# Side-chain replacements in an antibody Fv against NPr

A methionine on one helix of the alphaproteobacterial phosphocarrier protein NPr marked the site for this antibody Fv. It lay in a hydrophobic patch with two leucines and a second methionine, bordered by acidic side chains. All structures and binding effects described here were predicted by computation, and none was measured in a laboratory.

Target sequence: MPTRRFEIVNEKGLHARASARFVETVELFDARARVARDGLVAEGDSLMGLLMLTASRGTTIEVEASGAEAEAMLDALGELIATRFGEEM

Starting design: VH: QVQLQQSGPRLVRPSQTLSLTCAISGDSVTTIGAIWSWIRQSPSRGLEWLGRTFYHEEWYNDYAVSVKSRITVNPDTSRNQFTLQLNSVTPEDTALYYCARTSPSRRVFTSTYFEYWGQGTLVTVSS VL: QSALTQPASVSGSPGQSITISCTGTSSDVRLRRDVNWYQQHPDKAPKVLLYEDSKRPSGVSSRFSGSKSGNTASLTISGLQAEDQADYHCSSRLRSNSWVFGGGTKLTVL

Here is the predicted structure of the unmutated complex.
Amino acid sequence: MPTRRFEIVNEKGLHARASARFVETVELFDARARVARDGLVAEGDSLMGLLMLTASRGTTIEVEASGAEAEAMLDALGELIATRFGEEM
Amino acid sequence: QVQLQQSGPRLVRPSQTLSLTCAISGDSVTTIGAIWSWIRQSPSRGLEWLGRTFYHEEWYNDYAVSVKSRITVNPDTSRNQFTLQLNSVTPEDTALYYCARTSPSRRVFTSTYFEYWGQGTLVTVSS
Amino acid sequence: QSALTQPASVSGSPGQSITISCTGTSSDVRLRRDVNWYQQHPDKAPKVLLYEDSKRPSGVSSRFSGSKSGNTASLTISGLQAEDQADYHCSSRLRSNSWVFGGGTKLTVL
């Protein structure tokens, strides 16, 4: 199962809008994502779970993927995070 | 212990709004990690999740696709309760309605499940 | 019409073991996520028996066990007792932060 680490770089971190974009991206793929921060784990398609991670700017999250499109999903998530979830800051 | 006490009318006419209330004791509607849901049960469809509300710095809602255009679930922090509104009801909305709370969890490996349920309210939609 | 398929009924005699299945019915409703099981006696709200496929909350007998393989989850009741006569429901999460329940299984203890 492929796993990647991403640093949160947008000012607000995994707040409501960013978490919704994360969920939306995960749901485009035939894959499952598990997202971890400091021993807390959320399903990548769970808005409540992602919010509970409290991943602020500068936080590293680990994403473990499975399924037929696992690598493509991780690529898309990496781009989403690197572009600040489409936020200017 | 957490207890959920339901109230609301048992008969609603077609095209009207079904409104139910779930009062919470032994917990807060703003408890972090808790999810507050409405579920209904009918002979033809069994248990059917309708929607939820939860608090994390602000309020969030999710609704089942089948009712999304007609449903609102609202918290009321001052009364420590949450409500269901289902608009434009038809006889197919006749069911036993439950409110329920998912157990809070710090560990996301623990899947959420409906641990506490209200007593149920049978709502009949007919003229 | 539930997106999770359960047998409508099962029966067993006291002391026997029985198994109730729960199978996803479409690509959008596959049991890739954790499955919960609920017991419901007549005129009562459901009560959780198992969560995360096989875990028991405090107070649930070890006679109740669960497993999942592929797109099918199973609830097994060993040492069947008269009080086990009830309806049993499986549930799982769907994409888009929603839940689905199976159609339910009526267990009769003969």

Numbering runs sequentially along each chain and follows no antibody scheme. Antibody residues carry a VH or VL label, and unlabelled residues belong to NPr.

At the start, VH I35 and VH F54 lay against that methionine, M48. VH I32 met M52, VH H56 met L51, and VH Y60 covered A16, L47 and L51. The light chain faced the acidic residues E27, D30 and D45, mostly through arginines. Each mutant was compared with the parent sequence, meaning the best design up to that point.

1. VL R95N replaced a CDR-L3 arginine that lay along E27 and hydrogen-bonded to its backbone. The mutant ranked worse, and the arginine stayed. The calculation could not place this mutant reliably, so its contacts were unknown. Asparagine may simply have been too short to reach the same backbone.

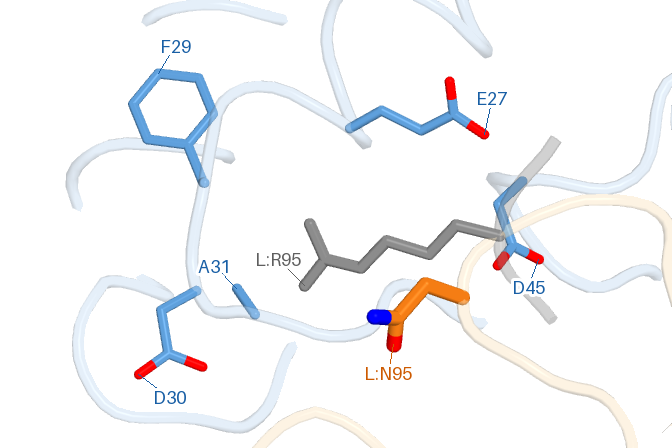
VL R95N, with the old side chain in gray, the new one in orange, and target residues E27, F29, D30, A31 and D45 in blue. Each close-up shows one of several predicted models, with close polar atoms joined by dashes; the text goes by what most predictions agree on, which may be fewer bonds.

2. VH I35A trimmed a CDR-H1 isoleucine that rested on M48. The calculation favored this mutant, which became the parent sequence. Alanine still touched M48, so the contacts did not explain the gain. Possibly a methyl group sufficed where the branched side chain had crowded the methionine.

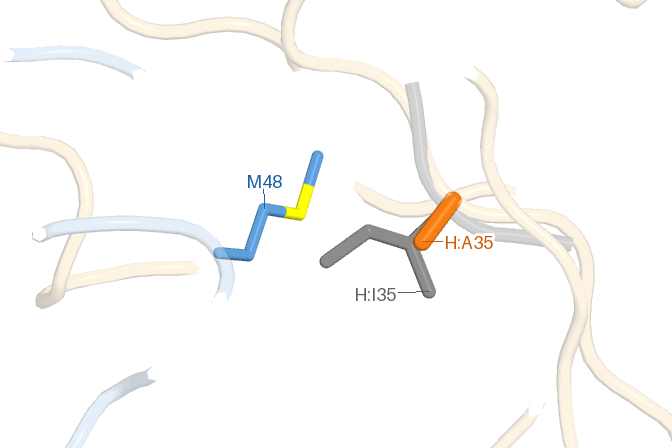
VH I35A beside target M48.

3. VH T110G/VL R33H changed a CDR-H3 threonine that sat against A42 and E43, along with a CDR-L1 arginine salt-bridged to D45. This mutant ranked far better, and both replacements were carried forward. The histidine lay against D45 and hydrogen-bonded to it, while the glycine only grazed E43, S46 and G49. VH V108 gained packing on R34 and V41, although VH R107 lost a backbone hydrogen bond to V41 and came near the like-charged R34. Removing the threonine side chain may have let CDR-H3 settle against the target strand, but the two contributions could not be separated.

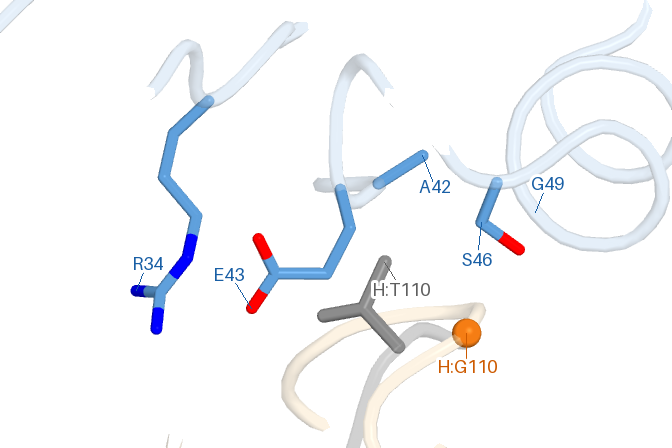
VH T110G with target R34, A42, E43, S46 and G49.

4. VH T102S removed a methyl group from a CDR-H3 residue that had no lasting contact with NPr. The ranking hardly moved, and the parent sequence was kept. Serine was equally uninvolved, which probably explained the indifference, although VL R93 picked up a contact with S46.

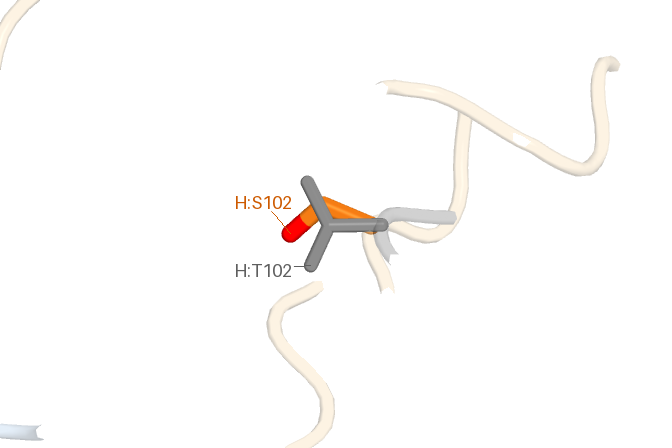
VH T102S, with no target residue near enough to be drawn.

5. VH A34I enlarged a CDR-H1 alanine that only brushed M48. The mutant was expected to be a stronger binder and became the parent sequence. Isoleucine made no more of M48 than alanine had, but VH F54 now reached L47 and VL R93 reached S46. Any benefit was probably indirect, perhaps through the way the loop supported its neighbors.

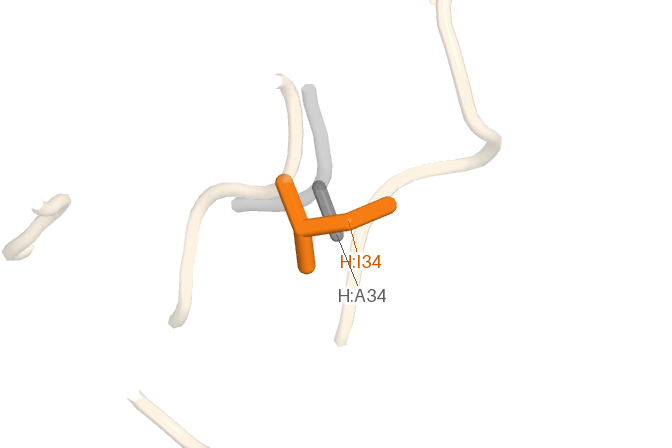
VH A34I, with no target residue within drawing distance.

6. VL N97R put a long, charged side chain in place of a CDR-L3 asparagine that hydrogen-bonded to the backbone of L47. It was disfavored by the calculation and dropped. The arginine lay against V23 and bonded through its own backbone to E27, but the L47 bond was gone. These new contacts apparently did not repay the loss of a short, well-placed amide.

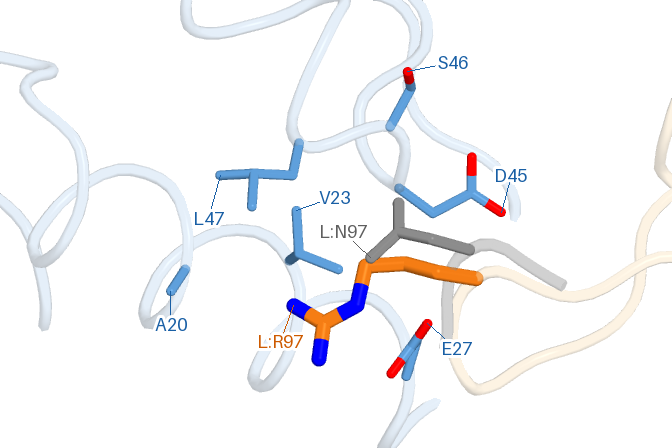
VL N97R with target A20, V23, E27, D45, S46 and L47.

7. VH V108L/VL H33G altered the valine that rested on R34, V41, A42 and E43, and the histidine that held D45. The pair ranked worse than the parent sequence. Leucine kept the valine's partners, whereas glycine left D45 and only skimmed target R32. VL D34 gained a salt bridge to target R34, VL K68 approached the like-charged target R32, and VH F54 lost L47. Losing the D45 contact was a plausible cause, though neither replacement was tested alone.

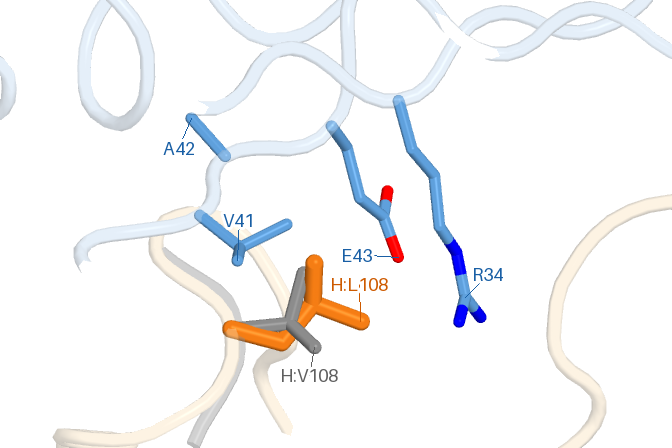
VH V108L with target R34, V41, A42 and E43.

8. VL R30L exchanged a CDR-L1 arginine that made glancing contact with F29 and A31. The calculation had no clear preference, so the parent sequence stood. Leucine found no steady partner, suggesting that this peripheral position and its charge contributed little.

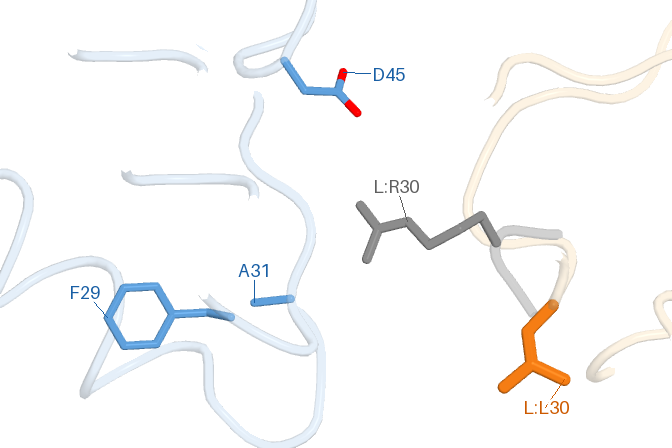
VL R30L with target F29, A31 and D45.

9. VH H56T shortened a CDR-H2 histidine that lay over L51 and M52 and hydrogen-bonded to the L51 backbone. A far weaker binder was predicted, and the histidine was retained. Threonine scarcely reached L51 and made no such bond. VH F54 also lost L47, while VL R32 gained a hydrogen bond to the backbone of A31. The imidazole probably supplied both reach and a packing surface that a short, branched side chain could not.

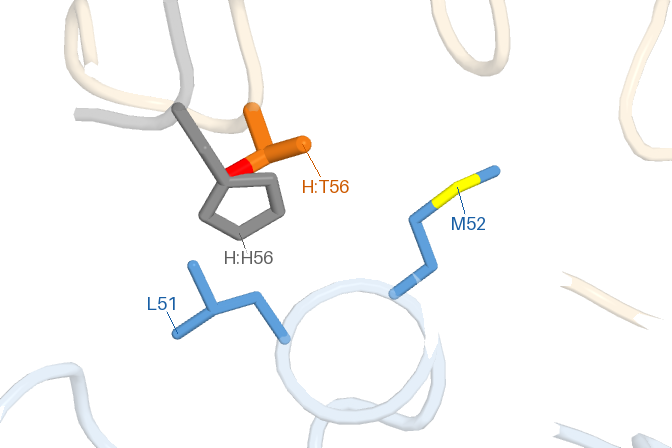
VH H56T beside target L51 and M52.

10. VH V108A/VL N97S shrank both the valine on R34, V41, A42 and E43 and the asparagine bonded to the L47 backbone. The calculation strongly disfavored the combination. Alanine kept only a trace of contact with V41, and serine brushed D45, S46 and L47 without the hydrogen bond. VH F109 lost L40 and L53, although VH I32 gained M52. Both side chains seemed too short for their jobs, but their shares of the loss were unresolved.

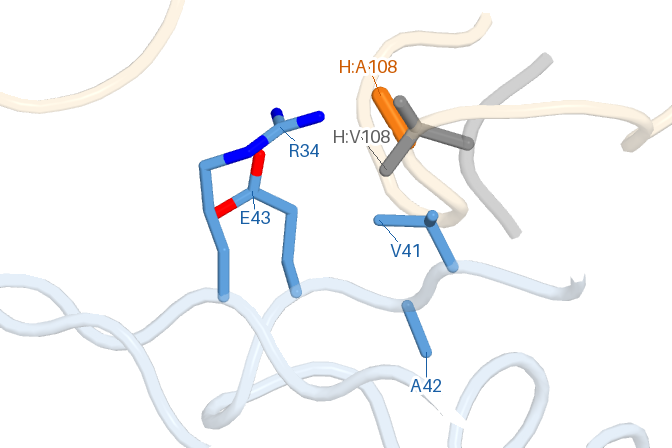
VH V108A with target R34, V41, A42 and E43.

11. VH H56Y/G110T replaced the histidine on L51 and M52 and restored threonine where glycine had grazed E43, S46 and G49. This mutant ranked far worse and was set aside. Tyrosine preserved the histidine's packing and its bond to the L51 backbone. Threonine made only faint contact with E43, and VH V108 came away from R34, A42 and E43. That pattern suggested that threonine displaced CDR-H3, though a cost from tyrosine could not be excluded.

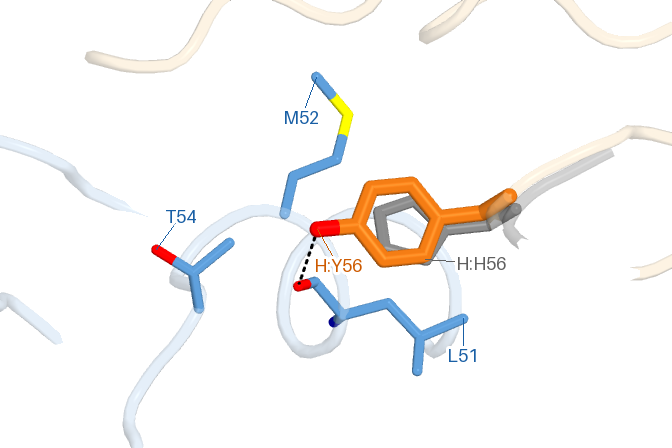
VH H56Y with target L51, M52 and T54.

12. VH G33I added a branched side chain to a CDR-H1 glycine at the fringe of M48 and M52. The mutant was expected to bind more weakly, so glycine remained. Isoleucine did settle against M52, but VH Y60 lost L47. The added bulk may have shifted the heavy chain on the helix, or strained a loop shape that suited glycine.

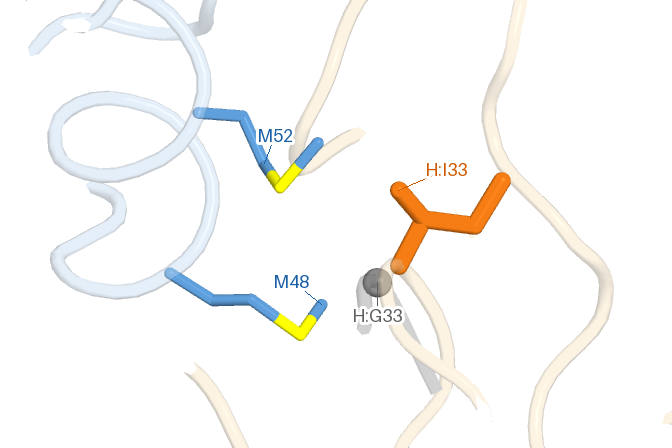
VH G33I beside target M48 and M52.

13. VH G33L/F109M changed that same glycine together with a CDR-H3 phenylalanine. The phenylalanine contacted L40, V41, A42, G49, M52 and L53, and its backbone paired with those of V41 and E43. The result ranked far worse than the parent sequence. Leucine reached M52, while methionine kept the backbone bonds but lost packing on L40, V41 and G49. VH F54 lost L47, and VL D34 lost its salt bridge to target R32. Bulk in CDR-H1 and poorer filling between strand and helix could both have contributed.

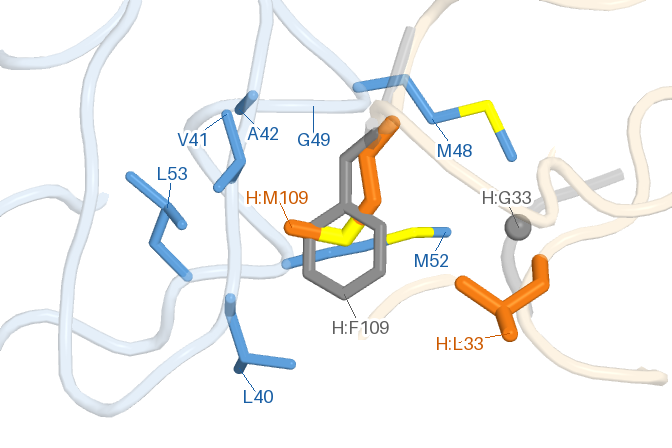
VH G33L/F109M with target L40, V41, A42, M48, G49, M52 and L53.

14. VH S111F placed an aromatic ring at a CDR-H3 serine that lightly touched E43. The calculation disfavored it, and serine was kept. Phenylalanine did no more than brush E43, and VL R93 lost S46. A large hydrophobic group probably had little to gain beside this charged part of NPr.

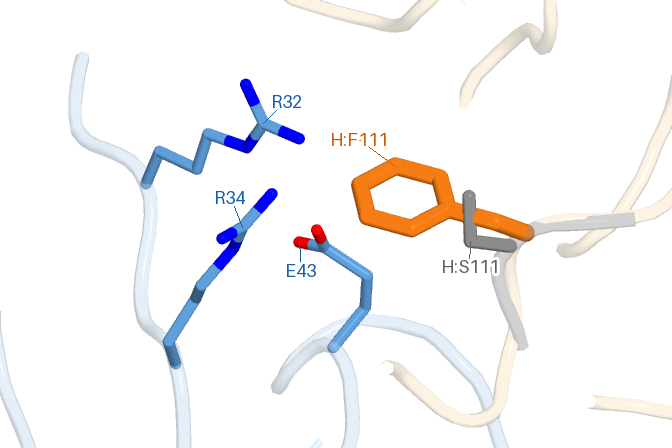
VH S111F with target R32, R34 and E43.

15. VH G110K introduced lysine at the glycine that skirted E43, S46 and G49. The mutant was expected to be a far weaker binder and was not kept. Lysine formed no salt bridge with E43, or any other lasting target contact, and VH V108 lost R34, V41 and A42. Together with the threonine variants, this suggested that the loop needed the small size or backbone freedom of glycine to seat its neighbors.

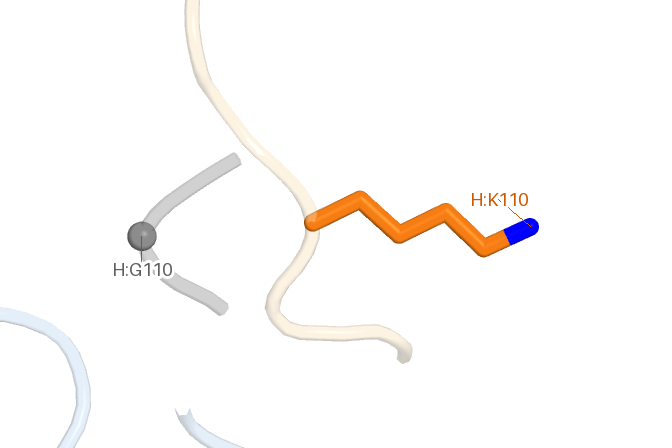
VH G110K, with the old binder laid onto the new pose and no target residue near enough to be drawn.

16. VH F109L substituted leucine for the phenylalanine lodged between L40, V41 and A42 on the strand and G49, M52 and L53 on the helix. The two ranked about equally, and the parent sequence was retained. Leucine preserved the backbone pairing and every packing partner except L40, so an aromatic ring appeared unnecessary here.

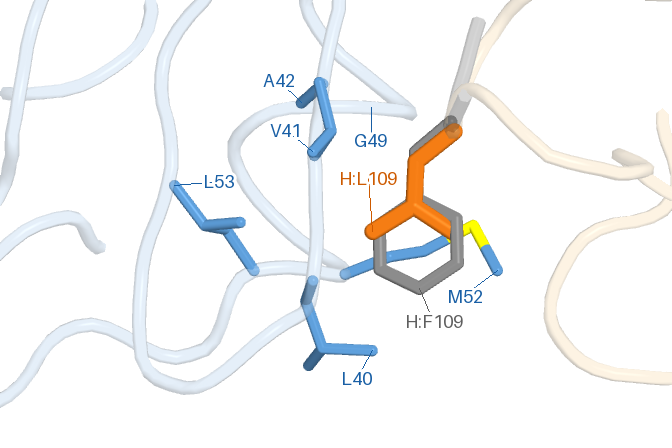
VH F109L with target L40, V41, A42, G49, M52 and L53.

The best design overall was mutant 5, carrying VH A34I/I35A/T110G and VL R33H. It ranked far better than the starting design, and its interface was predicted with confidence.

Final design: VH: QVQLQQSGPRLVRPSQTLSLTCAISGDSVTTIGIAWSWIRQSPSRGLEWLGRTFYHEEWYNDYAVSVKSRITVNPDTSRNQFTLQLNSVTPEDTALYYCARTSPSRRVFGSTYFEYWGQGTLVTVSS VL: QSALTQPASVSGSPGQSITISCTGTSSDVRLRHDVNWYQQHPDKAPKVLLYEDSKRPSGVSSRFSGSKSGNTASLTISGLQAEDQADYHCSSRLRSNSWVFGGGTKLTVL

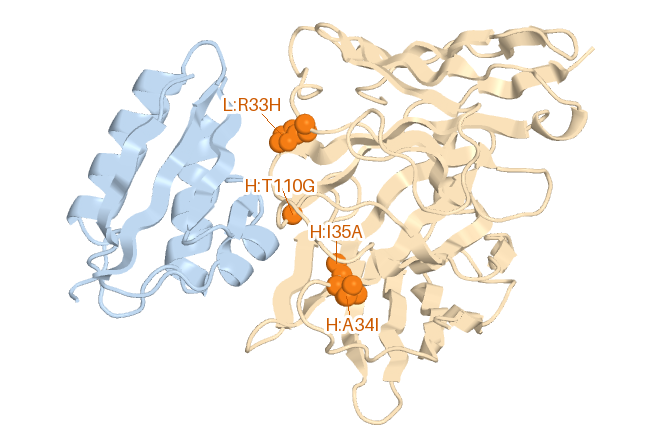
The final complex, with NPr in pale blue, the Fv in pale orange, and side chains that differ from the start as orange spheres.

Against this target, the predictions favored a CDR-H3 lying closely along the strand from L40 to E43. VH V108 packed on the strand, phenylalanine or leucine at VH 109 bridged strand and helix, and glycine at VH 110 appeared to permit that fit. On the hydrophobic helix, the favored design used the rings of VH F54, VH H56 and VH Y60, with the histidine also bonding to the L51 backbone. In CDR-H1 the preference was for glycine at VH 33, isoleucine at VH 34 and alanine at VH 35.

Along the acidic border, the predictions favored polar side chains of suitable reach: VL R32 at D30, VL H33 and VL R93 at D45, and VL R95 at E27, with VL N97 bonded to the nearby L47 backbone. They argued against adding bulk at VH 33, VH 110 or VH 111, and against replacements that gave up hydrogen bonds to the target backbone.